Designing a nanobody against a MoaD/ThiS family protein

How can one binder satisfy a surface that mixes greasy, charged and backbone groups? The target, a MoaD/ThiS family protein from unclassified Elusimicrobiota, poses this problem with a site made of helices, loops and strand, where phenylalanines sit among arginines and glutamates. Covering nonpolar surface releases water, but polar groups buried along the way need new partners.

Target sequence, possibly one domain of the protein: MRIKVRLFGHFIQRFGFTEHELEVSAPFTAAKLIARLGMEGVPHMMAKNGKAIRPSQRLKNGDRIVIAPIFSGG

Starting nanobody (VHH): DVQLVESGGGLVQPGGSLRLSCAYSGSVSSINLVDWYRQAPGKERELVAGIIRDLFTGADSTNYADSVKGRFTISRDSAKNTVYLQMNSLKPEDTAVYYCNAPVRRGGESYNYWGQGTQVTVSS

Every structure and outcome here comes from computation, and none is confirmed by experiment. Numbering is sequential along each chain rather than by an antibody scheme. Each round makes substitutions in the binder and compares the result with the best design so far.

Round 1. Problem: Binder S30 in CDR1 grazes target G16, F56 in CDR2 rests on target H10 and R14, and R105 in CDR3 lies against target I12. Is S30->R/F56->S/R105->K predicted to disrupt association? Solution: No, modelled association is about the same, and the starting design stays. R30 still just grazes the target, and K105 only brushes target I12 and T18. S56 gives up target H10 but hydrogen-bonds to R14, so losses and gains may cancel.

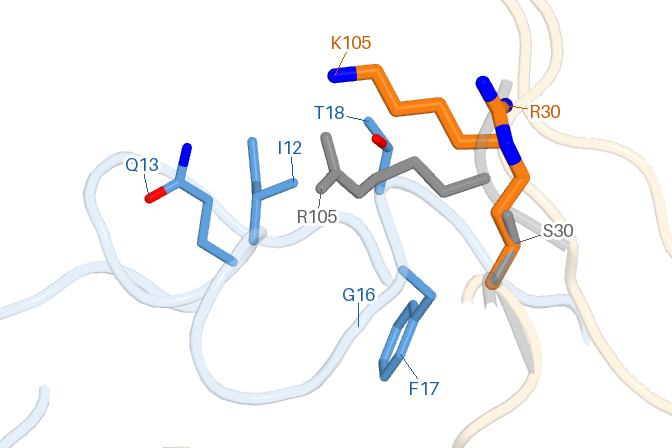
R105->K and S30->R near target I12, G16 and T18, with old side chains gray, new ones orange and target residues blue. Only one of the repeated predictions is pictured each time, with dashes for its possible hydrogen bonds; only those that persist from model to model count as bonds in the text.

Round 2. Problem: Binder I52 in CDR2 packs against target F15 and L37, while S110 in CDR3 hydrogen-bonds to the backbone of target T18 and E19. Is I52->L/S110->N predicted to bind more strongly? Solution: Yes, it appears to, and both substitutions are carried forward. L52 touches target F15 and G38, and N110 keeps the backbone bonds while adding packing on T18. Framework L47 gains contacts with target L22, E23 and R36, although binder D35 loses its salt bridge to target R36. The binder may seat better, but neither substitution can be credited alone.

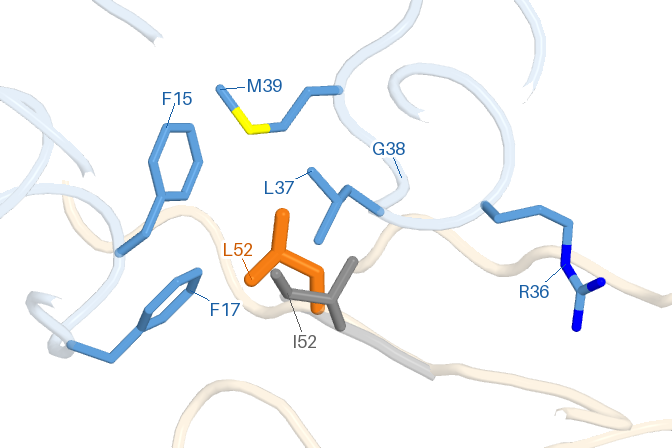
I52->L beside target F15, L37 and G38.

Round 3. Problem: Binder L52 meets target F15 and G38, and N110 bonds to the backbone of target T18 and E19. What is the predicted verdict on L52->H/N110->K? Solution: Strongly unfavourable, with no reliable bound arrangement, so both are dropped. Histidine may be too polar beside target F15, and lysine may be unable to reproduce asparagine's short-range bonds.

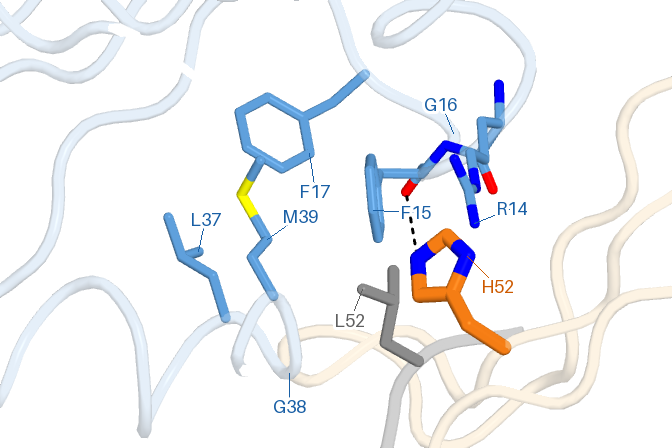
L52->H beside target F15, L37 and G38.

Round 4. Problem: Binder L33 in CDR1 lies on target F17 and H20, F56 on H10 and R14, and N110 along T18 and E19. Is L33->Y/F56->L/N110->K expected to enhance or reduce affinity? Solution: It is expected to reduce affinity sharply and is discarded. The complex is too uncertain to read contacts from. Lysine at 110 is shared with the previous round, making it a suspect, though a bulky tyrosine at 33 could also be responsible.

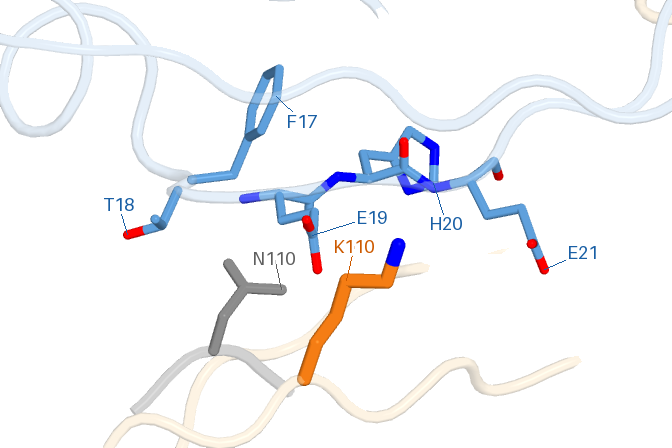
N110->K near target T18, E19 and H20.

Round 5. Problem: Binder D35 in CDR1 hydrogen-bonds to target H20, L52 touches target F15 and G38, and R53 skims target R14 and F15. Is D35->Y/L52->I/R53->K a predicted upgrade for binding? Solution: No, it is a steep downgrade with no dependable placement, and is rejected. The starting design accommodates isoleucine at 52 and R53 makes little contact, so suspicion falls on replacing a small hydrogen-bonding acid with a large ring.

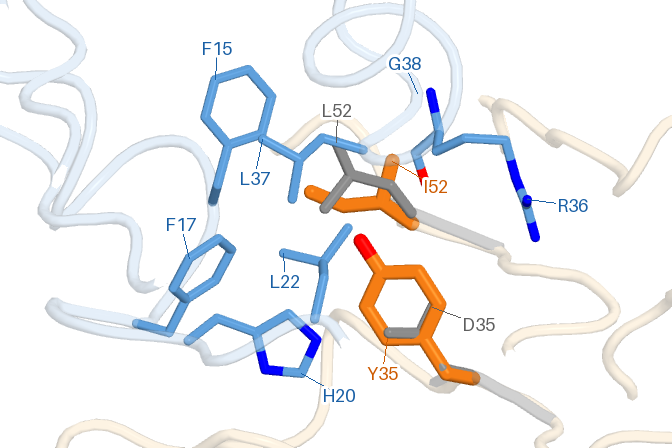
L52->I and D35->Y laid onto the earlier design's pose, near target F15, H20 and R36.

Round 6. Problem: Binder V28 in CDR1 has no lasting contact, F56 covers target H10 and R14, and N110 both bonds to and packs against target T18 and E19. Is V28->T/F56->Y/N110->T predicted to disrupt association? Solution: Yes, modelled association weakens, so the set is dropped. T28 stays clear of the target and Y56 keeps the ring's contacts, but T110 retains only the bond to target T18. That thinner grip is a plausible cause, and binder L52 also leaves target G38.

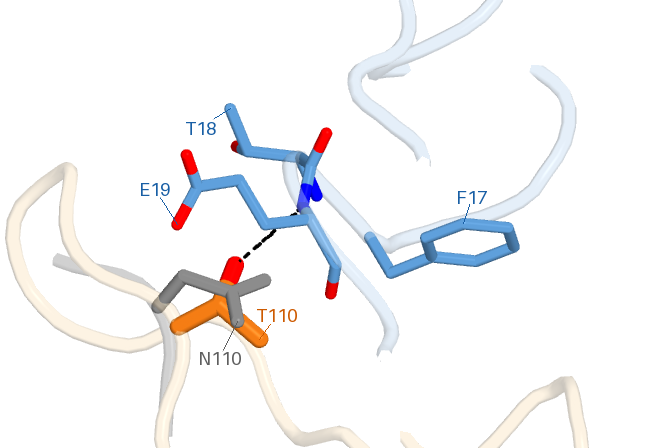
N110->T beside target T18 and E19.

Round 7. Problem: Binder T57 in CDR2 makes no consistent contact with the target. Is T57->D predicted to bind more strongly? Solution: No, it appears to bind more weakly, and threonine stays. D57 finds no partner, even with target R14 in the vicinity, and binder L52 loses target G38. An indirect shift in CDR2 is possible, but the contacts offer no firm explanation.

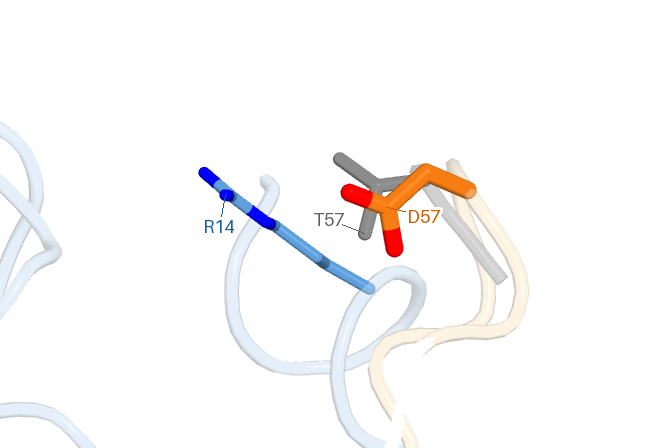
T57->D with target R14.

Round 8. Problem: Binder R105 now packs on target I12, hydrogen-bonds to T18 and pairs backbones with G16. What is the predicted verdict on R105->L? Solution: Favourable: modelled binding improves, and leucine is carried forward. L105 keeps the backbone bond and packs against target G16, giving up the other two contacts. A compact nonpolar side chain probably costs less to settle on this loop than a flexible, charged one.

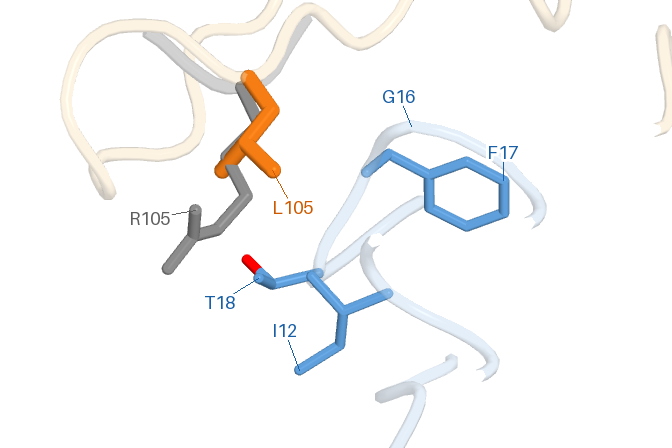
R105->L among target I12, G16, F17 and T18.

Round 9. Problem: Binder V28 stays clear of the target, F56 covers target H10 and R14, and N110 bonds to the backbone of target T18 and E19, with a further bond to T18 itself. Is V28->I/F56->L/N110->S expected to enhance or reduce affinity? Solution: It is expected to reduce affinity and is set aside. I28 touches nothing steadily, L56 loses target H10, and S110 keeps only the backbone bonds and E19 packing. Either loss could matter, though the result fits a preference for asparagine at 110.

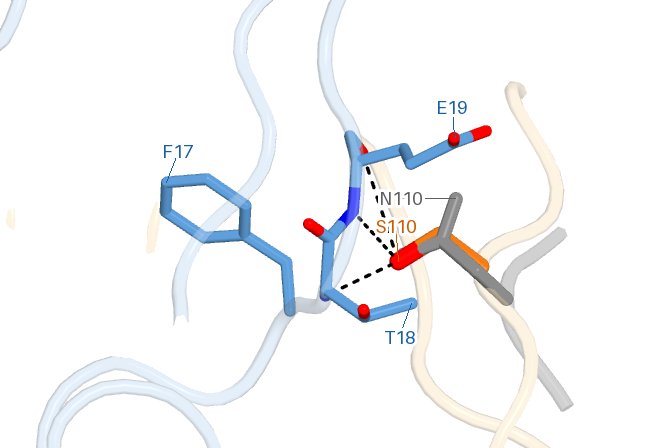
N110->S beside target T18 and E19.

Round 10. Problem: In CDR2, binder D54 forms a salt bridge with target R14 and packs on R14 and F15, while L55 rests on R14 and bonds to it backbone to backbone. Is D54->E/L55->Y a predicted upgrade for binding? Solution: No, it is a large downgrade without a credible docked structure, and is rejected. Glutamate preserves the charge, so its extra length or tyrosine's bulk may upset a close fit at this helix.

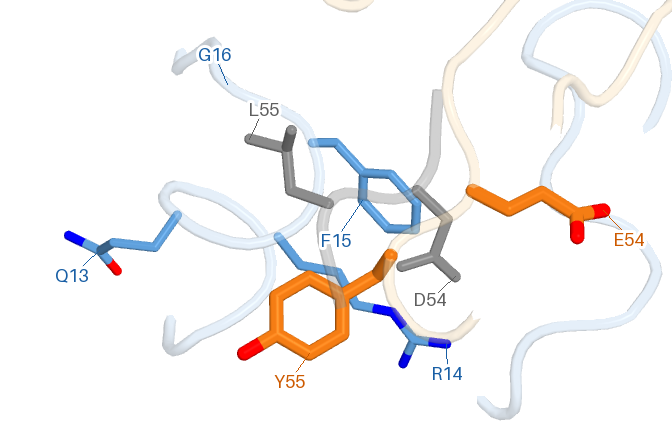
L55->Y and D54->E laid onto the earlier design's pose, near target R14 and F15.

Round 11. Problem: Binder L33 packs on target F17 and H20. Is L33->I predicted to disrupt association? Solution: Yes, modelled association weakens, and leucine stays. I33 touches only target F17, while framework L47 loses target L22 and framework N63 loses a hydrogen bond to target R36. In this setting, moving the side chain's branch point may tilt the binder.

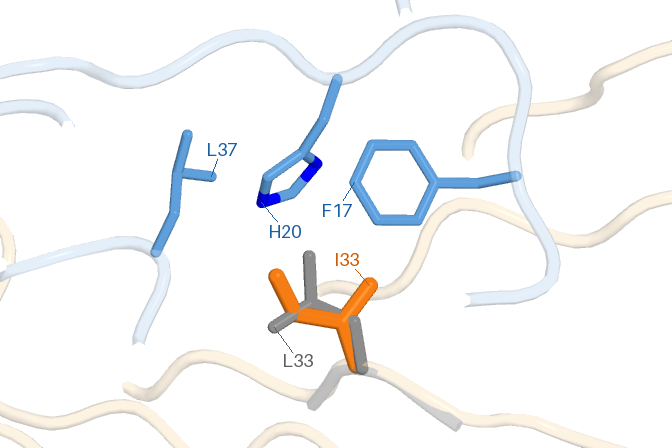
L33->I beside target F17, H20 and L37.

Round 12. Problem: Binder L55 packs and pairs backbones with target R14, and F56 covers target H10 and R14. Is L55->I/F56->I predicted to bind more strongly? Solution: No, it appears comparable, so the best design so far stands. I55 keeps both interactions, I56 touches only target R14, and binder L105 loses its packing on target G16. As in round 1, the contact with target H10 seems dispensable.

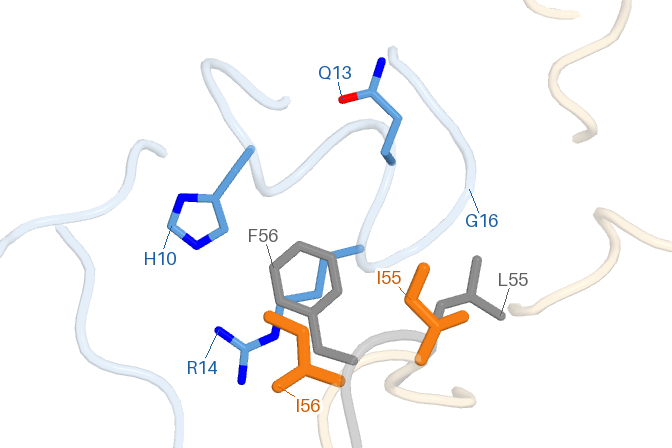
L55->I and F56->I near target H10 and R14.

Round 13. Problem: In CDR1, binder N32 lies against target F15 and L33 against F17 and H20, while L55 in CDR2 holds target R14. What is the predicted verdict on N32->G/L33->I/L55->V? Solution: Favourable: modelled binding improves, and all three are carried forward. G32 hardly reaches target F15, V55 keeps its hold on R14, and I33 now touches both F17 and H20. Framework R45 moves away from the like-charged target R2, though binder L47 loses its backbone bond to target E23. Since L33->I alone scores worse, its companions probably change the fit, perhaps through glycine's flexibility.

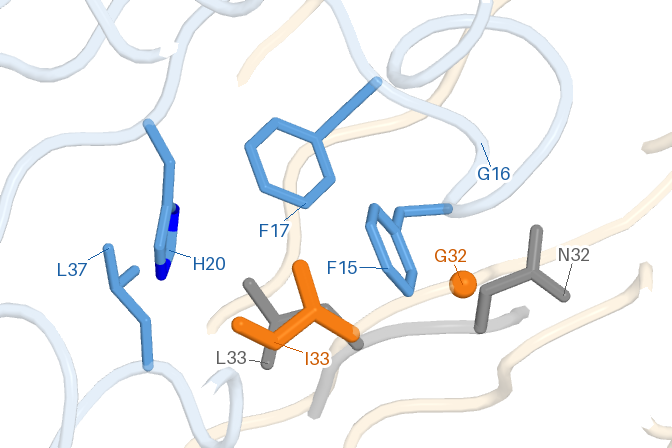
L33->I and N32->G near target F15, F17 and H20.

Round 14. Problem: Binder I33 spans target F17 and H20, and F56 covers target H10 and R14. Is I33->H/F56->Q expected to enhance or reduce affinity? Solution: It is expected to reduce affinity greatly and is discarded. H33 loses target H20, and Q56 trades H10 for a hydrogen bond to R14. Binder L47 loses its L22 packing and R36 bond on the target, and binder R45 again nears target R2. Serine makes the same trade at 56 in round 1 with no net cost, so histidine is the likelier cause.

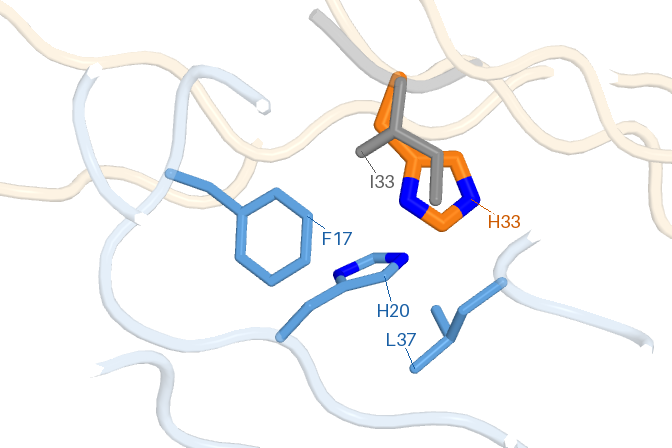
I33->H beside target F17, H20 and L37.

Round 15. Problem: Binder G32 just skims target F15, and L52 packs against F15 and G38. Is G32->K/L52->F a predicted upgrade for binding? Solution: No, it is a major downgrade with no trustworthy complex, and is rejected. Both substitutions add bulk near target F15, so crowding is plausible, as is the loss of glycine's flexibility.

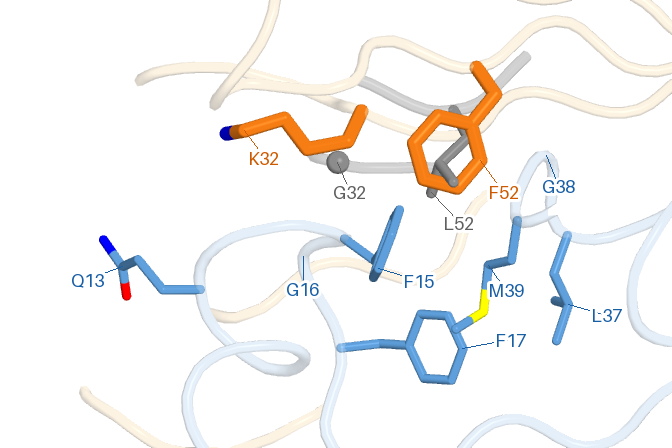
L52->F and G32->K near target F15, L37 and G38.

Round 16. Problem: In CDR3, binder P103 sits on target F17 and H20, and L105 now lies against G16 and F17. Is P103->Y/L105->A predicted to disrupt association? Solution: Yes, severely: no convincing bound structure emerges, and both are dropped. Tyrosine removes proline's restraint on the loop and alanine offers less packing surface, either of which could undo the cover over target F17.

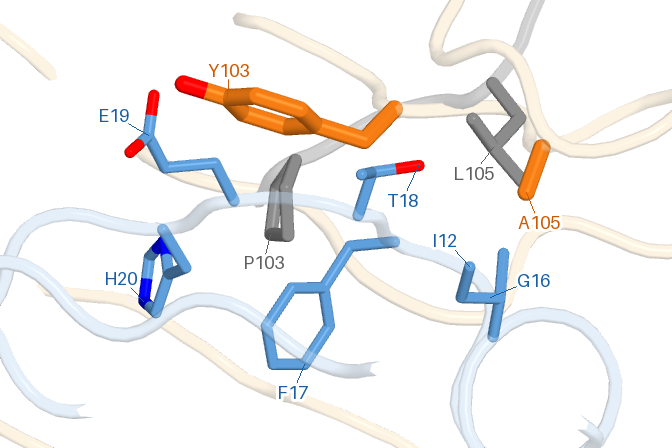
P103->Y and L105->A near target G16, F17 and H20.

Round 17. Problem: Binder D35 hydrogen-bonds to target H20, and D54 forms the salt bridge with target R14. Is D35->S/D54->G predicted to bind more strongly? Solution: No, it appears to bind far more weakly, with its position unresolved, and is set aside. Removing both carboxylates probably costs the polar anchors that orient the binder, though their separate shares are unknown.

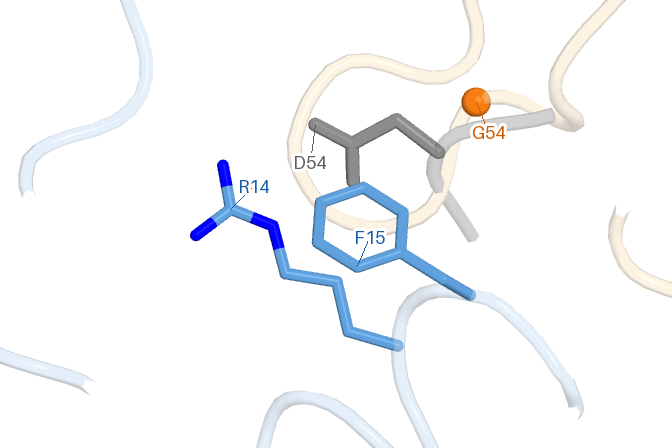
D54->G laid onto the earlier design's pose, beside target R14 and F15.

Round 18. Problem: Binder F56 covers target H10 and R14, T57 now grazes R14, and L105 packs on target G16 and F17. What is the predicted verdict on F56->L/T57->V/L105->P? Solution: Unfavourable, with weaker modelled binding, so the set is dropped. L56 loses target H10, V57 still only grazes R14, and P105 has no lasting contact. Binder N110 also loses a bond to target T18. Proline may be pulling CDR3 away from the target's loop.

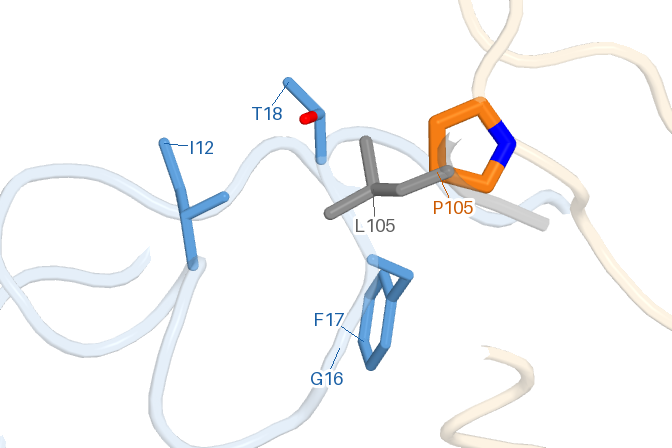
L105->P near target G16, F17 and T18.

The best design overall comes from round 13 and carries N32->G/L33->I/I52->L/L55->V/R105->L/S110->N. Its interface is modelled with confidence, and it is predicted to bind far better than the starting design.

Final sequence: DVQLVESGGGLVQPGGSLRLSCAYSGSVSSIGIVDWYRQAPGKERELVAGILRDVFTGADSTNYADSVKGRFTISRDSAKNTVYLQMNSLKPEDTAVYYCNAPVLRGGENYNYWGQGTQVTVSS

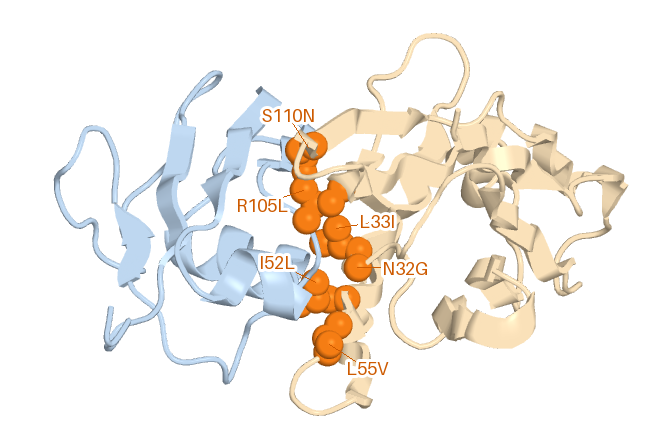
The whole final complex, with the target pale blue, the binder pale orange and side chains that differ from the start as orange spheres.

What does this target want from a binder? The predictions favor compact nonpolar side chains over target F15, F17 and H20: leucine at binder 52 and 105, proline at 103, and isoleucine at 33 when accompanied by G32 and V55. Around them, they favor short polar anchors, with binder D54 facing target R14, D35 facing target H20, and N110 along target T18 and E19. Binder framework residues Y37, R45, L47 and N63 extend the interface over target L22 to V24 and R36, while position 56 seems comparatively tolerant.

The predictions disfavor variants with rings at binder 33, 35 or 52, lysine at 110, proline at 105, or changes to the two anchoring aspartates, although all of these come with other substitutions. They also disfavor aspartate at 57, which is tested alone.